# Fitting a nanobody to an archaeal PTS EIIB domain

How does a binder cover a greasy patch while satisfying the polar groups around it? This site, on an archaeal PTS EIIB type-2 domain-containing protein, mixes hydrophobic side chains from helices and loops with serines, a histidine and charges of both signs.

Target sequence: MTYSYILGRELKVLTVCGVGQGSSLIMKMFVDDVFKELGIPAKVEPTEILTAKAGGADIIVCSIIHEPELKGSAKIIVGLKSLVDKKEMREKITKALLDAGWIEKK

Starting nanobody: EVQLVESGGGLVQPGRSLTLSCAASGSISSDDVFGWYRQAPGKQRELVAAIQDTSTGYADSVKGRFTISRDNAKNSIYLQMNSLRPEDTALYYCARLLSSDADKLYWGQGTQVTVSS

Structure prediction before any mutation:
């Protein structure tokens, strides 16, 4: 299954799982891999909830418990049950990109 | 206080296996995230494998060769490293994120793995 990325620019992606940066750094490493596998240019940065709420990111990937609090802080919010499951990440990120019309099936 | 102690490193020939162990202080929760990181000389520290409850994730460079596991009764996390390659040579660190302190990442002191013929 392959997709075309239609925006053409580098995406700003934030990872958020709590107040500090530790767990969001773990998410960053796996989310980086997912965007590389999708062939989508992205700058993935770990951050804290308050910083993410200040806005400016295209996508926020977070622990699912923070998803309601982060609603509206980016165009796409992806809540994950697992901080380390690349399969979940890929499936949810792909669906969100398709739903937003940022990628499409070839 | 959270303490992590790595062990099991050593010098091995390419193609061989090694098991790293990480002993954690206190009881571990299913929501705790543990990771194995490595740092080769002159390179950035990189995540190799991570586990949270039964979910696991691996760097592409080790997928299929390394397996992370946990034993909650022994408060221990393991990294089984098979088919070792010279590029796996690094100082390996265990890291723990406690569920009660979701953003605190605690490190061990590291254990050296050297893969050389």
């Amino acid at each position: 299954m392959t997709y075309s990325y239609i925006l053409g620019r580098e995406l700003k992606v934030l990872t958020v799982c709590g107040v500090g940066q530790g767990s969001s750094l773990i998410m960053k490493m796996f989310v980086d891999d997912v965007f590389k596998e999708l062939g989508i240019p992205a700058k993935v940065e770990p951050t804290e909830i308050l910083t993410a709420k200040a806005g400016g990111a295209d996508i926020i990937v977070c622990s699912i418990i923070h998803e309601p609090e982060l609603k509206g802080s980016a165009k796409i919010i992806v809540g994950l049950k697992s901080l380390v499951d690349k399969k979940e990440m890929r499936e949810k990120i792909t669906k969100a990109l398709l739903d937003a019309g940022w990628i499409e099936k070839k | 206080e959270v303490q992590l102690v790595e062990s099991g490193g050593g010098l091995v020939q390419p193609g061989r296996s090694l098991t790293l162990s990480c002993a954690a202080s206190g009881s571990i929760s299913s929501d705790d995230v543990f990771g194995w990181y490595r740092q080769a000389p002159g390179k950035q520290r990189e995540l190799v494998a991570a586990i949270q409850d039964t979910s696991t994730g691996y760097a592409d460079s080790v997928k299929g060769r390394f397996t992370i596991s946990r034993d909650n009764a022994k408060n221990s996390i393991y990294l089984q490293m098979n088919s070792l390659r010279p590029e796996d040579t690094a100082l390996y660190y265990c890291a723990r994120l406690l569920s009660s302190d979701a953003d605190k990442l605690y490190w061990g002191q590291g254990t050296q793995v050297t893969v050389s013929s």

Numbering runs sequentially along each chain and follows no antibody scheme. The structures are predicted, and every judgment about binding is drawn from them without any measurement.

At the start, binder V33 in CDR1 rests on target I26 and V84. The binder's framework L47 meets target M29, its CDR2 A50 meets target F30, and its CDR3 D103 meets target V19. Each round edits the best design so far, called the parent.

## 1. L97→V/A102→L

Binder L97 and A102, both in CDR3, only graze target S23. What happens when the first shrinks and the second grows?

The pair is expected to help greatly and is carried forward. The nanobody shifts, both new side chains meet target L83, and L102 makes a backbone hydrogen bond to target S23. Binder D103 leaves target V19 to hydrogen-bond with H66, while binder D60 and K63 form salt bridges with target K36 and D33, respectively. Covering the hydrophobic L83 probably favors this pose, though neither edit can be credited alone.

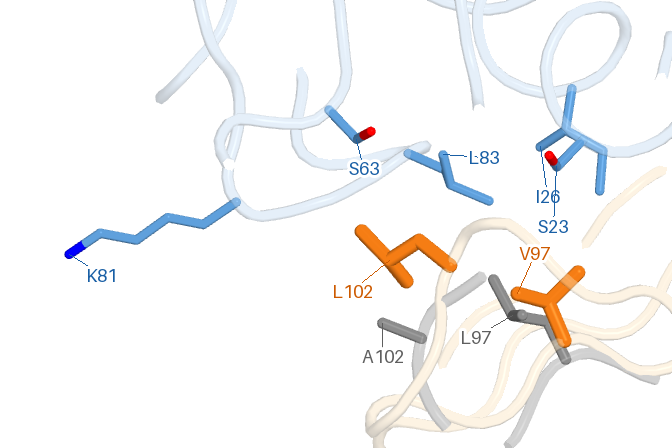
L97→V/A102→L near target S23, I26 and L83, with the old binder laid onto the new pose, old side chains gray, new ones orange and target residues blue. Here and below, any dashes link polar atoms that lie close in one sampled model; the text follows the consensus of the predictions, so the two can differ.

## 2. A50→F

Binder A50 sits against target F30. Would a ring here suit the ring opposite?

It is expected to hurt badly. No reliable pose emerges, suggesting that a space that fits a methyl group cannot take phenylalanine.

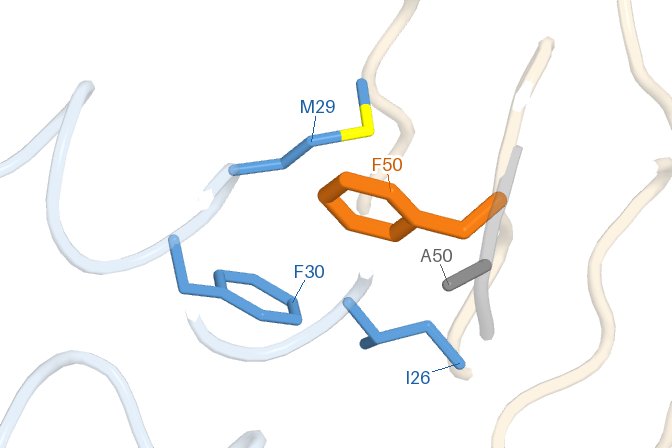
A50→F beside target I26, M29 and F30.

## 3. L102→A/L105→I

Binder L102 engages target S23 and L83, and its CDR3 neighbor L105 lies against target G22 and S23. What comes of trimming one and moving the other's branch?

Together they are expected to hurt severely, and the nanobody's placement becomes uncertain. Weaker hydrophobic packing may be responsible, but the two effects cannot be separated here.

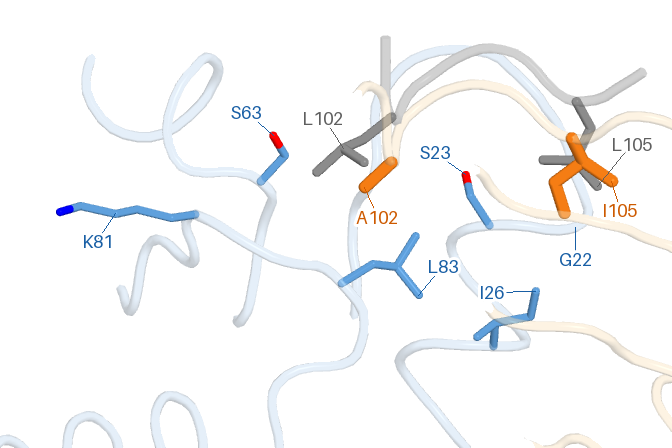
L102→A/L105→I with target G22, S23 and L83.

## 4. V97→F

Binder V97 leans on target L83. How does a larger, aromatic side chain fare?

Phenylalanine is expected to hurt a great deal. It contacts target S23 and I26 instead, while binder D103 loses its bond to target H66 and binder L105 leaves target G22 and S23. The ring seems to displace the rest of CDR3.

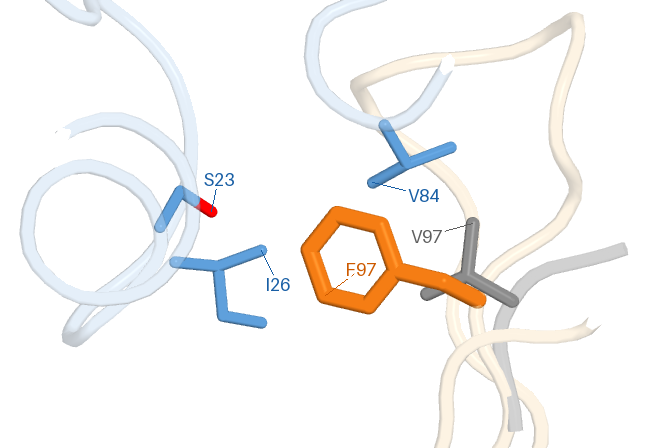
V97→F near target S23, I26 and V84, with the old binder laid onto the new pose.

## 5. T56→I

In CDR2, binder T56 just brushes target F30. Does exchanging its hydroxyl for more hydrocarbon matter?

The edit is expected to help, and I56 joins the parent. Isoleucine makes the same marginal contact, so the contacts do not explain the gain.

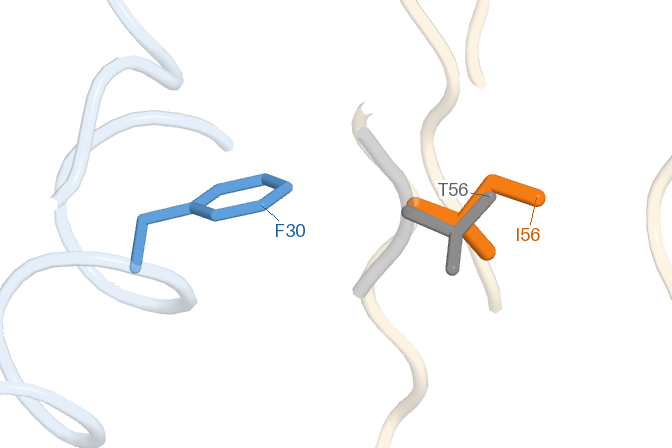
T56→I beside target F30.

## 6. S55→N

Next door, binder S55 touches target V84. What does a longer polar side chain do?

Asparagine is expected to help and is kept. It still rests on V84, with no new hydrogen bond to the target. Its size may simply fit this spot more closely.

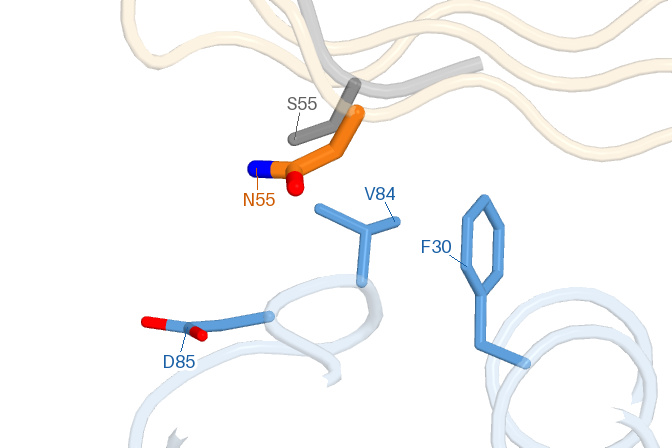
S55→N with target F30, V84 and D85.

## 7. L98→R

Binder L98, in CDR3, has no consistent contact with the target. Will a positive charge here register?

Little change is expected, and the parent keeps leucine. Arginine finds no steady partner either, which probably explains the tolerance, although binder D103 loses the parent's hydrogen bond to the backbone of target G18.

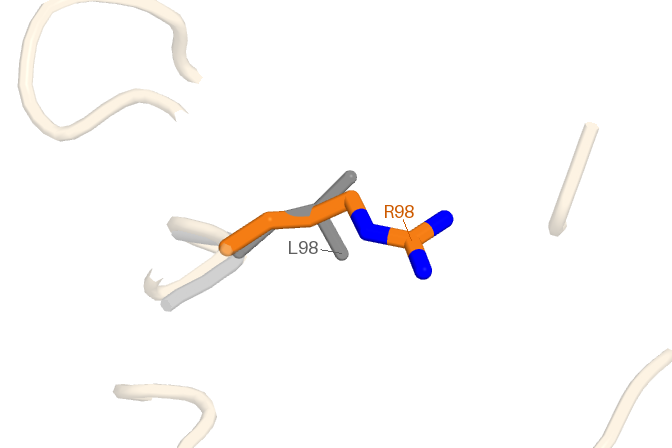
L98→R, with no target residue near enough to draw.

## 8. G57→F/L102→H

Binder G57, in CDR2, skims target M29 and F30, while binder L102 meets target S23 and L83. What if both become rings?

This combination is expected to hurt heavily, leaving no dependable pose. Phenylalanine may crowd the target helix, and polar histidine may suit L83 poorly, but either or both could be responsible.

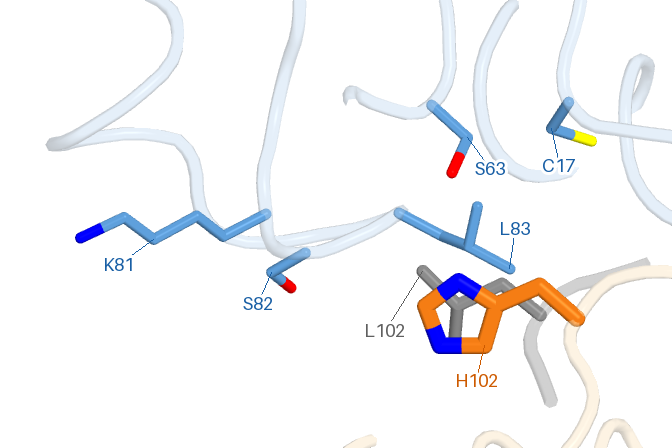
L102→H near target C17, S63 and L83.

## 9. Q52→V/D103→N

Binder Q52, in CDR2, touches target V84, and binder D103 hydrogen-bonds to target H66 and the G18 backbone. What follows from making one nonpolar and the other neutral?

The edits are expected to hurt greatly. V52 moves to target F30, and N103 only grazes target V19. Binder N55 trades target V84 for K86, while binder Y37 and V97 lose target L25 and L83, respectively. An amide may accept those hydrogen bonds less well than a carboxylate, though the edit at 52 clouds that inference.

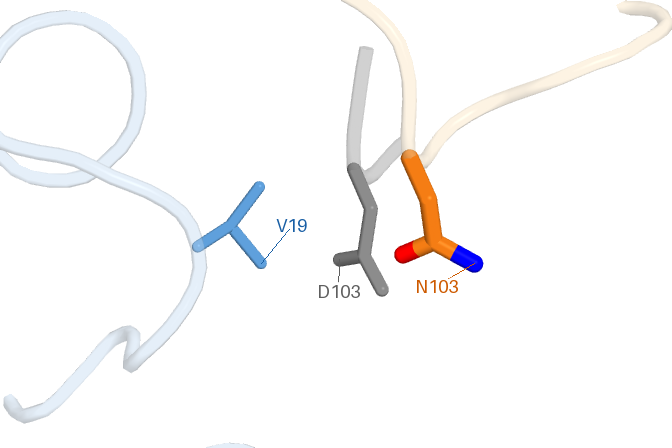
D103→N beside target V19, with the old binder laid onto the new pose.

## 10. V97→L

Binder V97 contacts target L83. How does the original leucine behave in this parent?

Restoring it is expected to hurt. L97 reaches target S23 and L83, but binder L102 loses L83 and binder D103 loses its bond to target H66. The extra carbon apparently comes at its neighbors' expense.

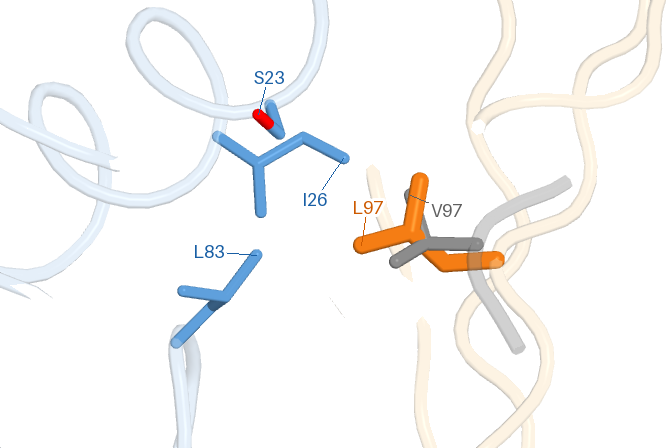
V97→L with target S23, I26 and L83.

## 11. L105→T

Binder L105 lies over target G22. Can a smaller, more polar residue do that job?

Threonine is expected to neither help nor hurt, so leucine stays. T105 still covers G22, now joined by binder W107, which may make up for the lost bulk.

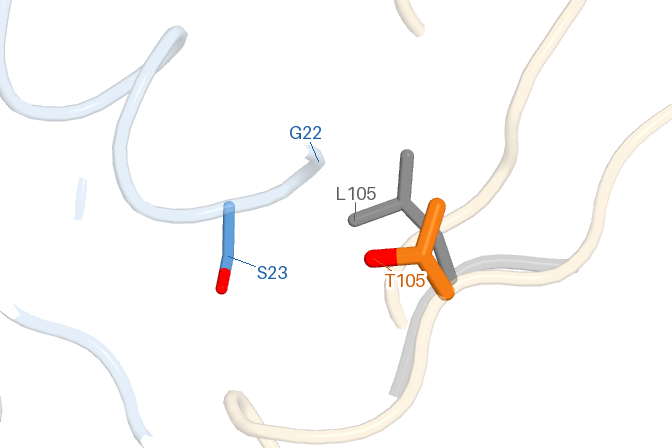
L105→T beside target G22 and S23.

## 12. N55→W

Binder N55 rests on target V84. What does tryptophan's broad surface bring?

It is expected to hurt sharply. W55 lies against target K86 and the pose shifts. Binder V33 gains target F30, binder Y37 gains target I26, and binder Q52 swaps its packing on target V84 for a hydrogen bond to that residue's backbone. However, binder V97 loses target L83 and binder D103 its bond to target G18. Accommodating the ring probably unseats CDR3.

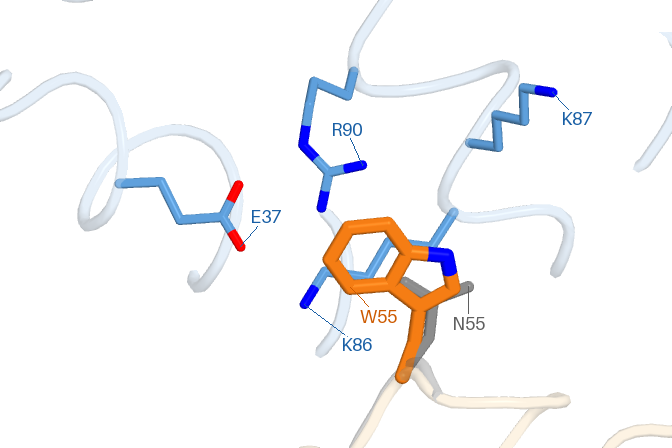
N55→W near target E37, K86, K87 and R90, with the old binder laid onto the new pose.

## 13. V97→G

The side chain of binder V97 meets target L83. What if it is removed altogether?

Removal is expected to hurt. Glycine makes no lasting target contact, so it likely leaves L83 less covered and may loosen the loop.

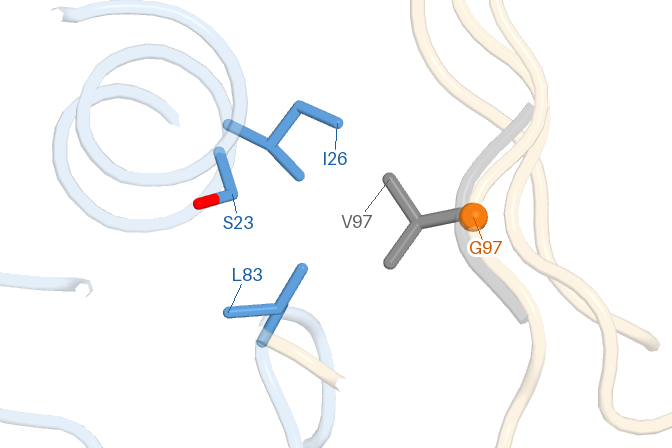
V97→G with target S23, I26 and L83.

## 14. G57→V

Binder G57 scarcely reaches target M29 and F30. Does a modest hydrophobic side chain suit these nonpolar partners?

Valine is expected to hurt badly. It does contact both, and binder N55 also reaches F30, but binder A50 loses its hold on that ring. Valine may act as a wedge, adding contacts while spoiling the close fit nearby.

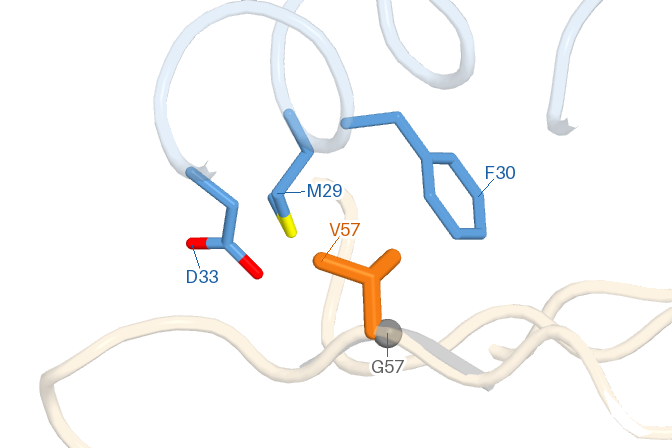
G57→V beside target M29, F30 and D33.

## 15. Q52→H

Binder Q52 lies against target V84. Can a polar ring stand in for its flexible amide?

The exchange is expected to hurt severely. H52 keeps the contact, but binder D103 loses its bond to the target G18 backbone. That loss was tolerated in round 7, so the contacts leave this large penalty unexplained.

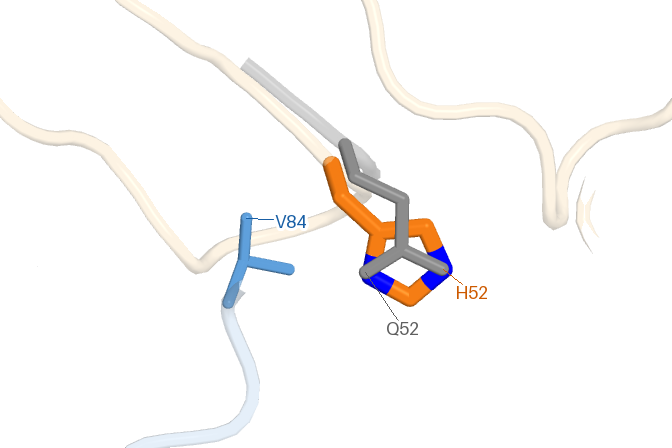
Q52→H beside target V84.

## 16. G57→L

Binder G57 is only lightly in touch with target M29 and F30. What about leucine, which branches farther from the backbone than valine?

Leucine too is expected to hurt greatly, and no trustworthy pose is found. This position probably lacks room for such side chains, or needs a backbone shape that favors glycine.

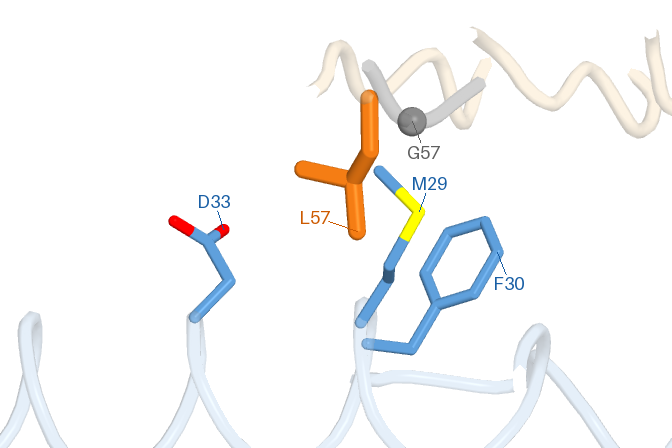
G57→L with target M29, F30 and D33.

## 17. V97→M

Binder V97 presses on target L83. How does an unbranched, flexible chain compare?

Methionine is expected to hurt. It retains L83, but binder L102 loses both that contact and its backbone bond to target S23. As with leucine, the longer chain seems to compete with L102 for space.

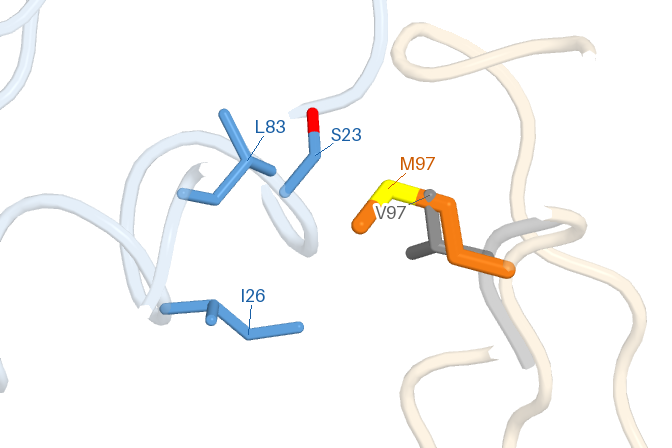
V97→M near target S23, I26 and L83.

## 18. I56→T/L102→A

Binder I56 brushes target F30, and binder L102 engages target S23 and L83. What happens when both revert to their starting residues?

The reversal is expected to hurt. T56 still skims F30, while A102 merely grazes S23. Binder Q52 gains a hydrogen bond to target S82, but binder Y37 loses target L25 and binder D103 its bond to target G18. Given round 5, the threonine may bear part of the cost.

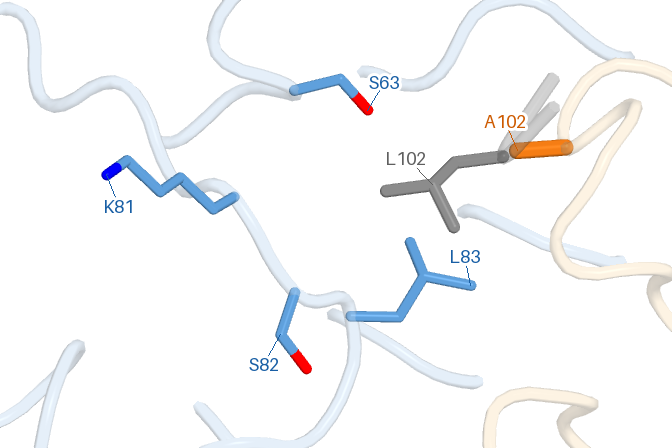
L102→A with target S63, K81, S82 and L83.

## 19. L102→A

Binder L102 has a backbone hydrogen bond to target S23 and rests against target L83. What does alanine do on its own?

Even alone, it is expected to hurt. A102 keeps both contacts, yet binder Y37 and V97 lose target L25 and L83, respectively, and binder D103 loses its bond to target G18. Leucine's bulk probably helps seat the surrounding interface.

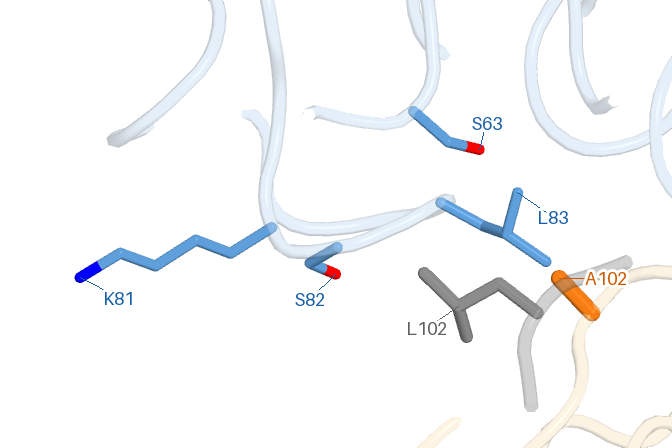
L102→A near target S63, K81, S82 and L83.

## What this target wants

The best design is the parent from round 6, carrying S55→N/T56→I/L97→V/A102→L. Together these edits are expected to help greatly relative to the start, and the interface is predicted with confidence.

Final nanobody: EVQLVESGGGLVQPGRSLTLSCAASGSISSDDVFGWYRQAPGKQRELVAAIQDTNIGYADSVKGRFTISRDNAKNSIYLQMNSLRPEDTALYYCARVLSSDLDKLYWGQGTQVTVSS

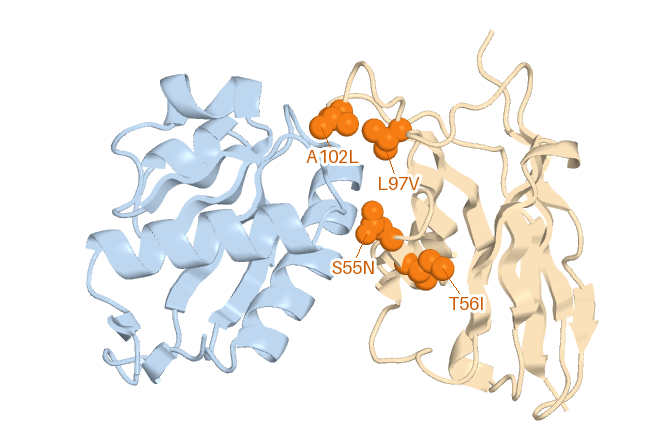
The whole final complex, with the target pale blue, the binder pale orange and side chains that differ from the start as orange spheres.

The predictions favor closely sized hydrophobic side chains. Binder V33, Y37, L47 and a small A50 cover the target helix bearing L25, I26, M29 and F30. Target L83 is best served by a compact valine at binder position 97 beside a leucine at 102. Binder Q52 and N55, both medium-sized amides, meet target V84, and isoleucine is preferred to threonine at binder position 56 for unclear reasons.

Polar contacts complete the modelled interface. Binder D103 hydrogen-bonds to target H66 and the G18 backbone, and binder Y37 to the target G22 backbone. Binder D60 and K63 pair with target K36 and D33, although K63 also lies near the like-charged K36. None of these binder residues is edited alone, so their individual worth is uncertain.

The binder tolerates arginine at 98 and threonine at 105 without predicted gain. Elsewhere, the predictions favor keeping glycine at 57, avoiding rings at 50, 52 and 55, leaving L102 untrimmed, and neither lengthening nor removing the side chain of V97.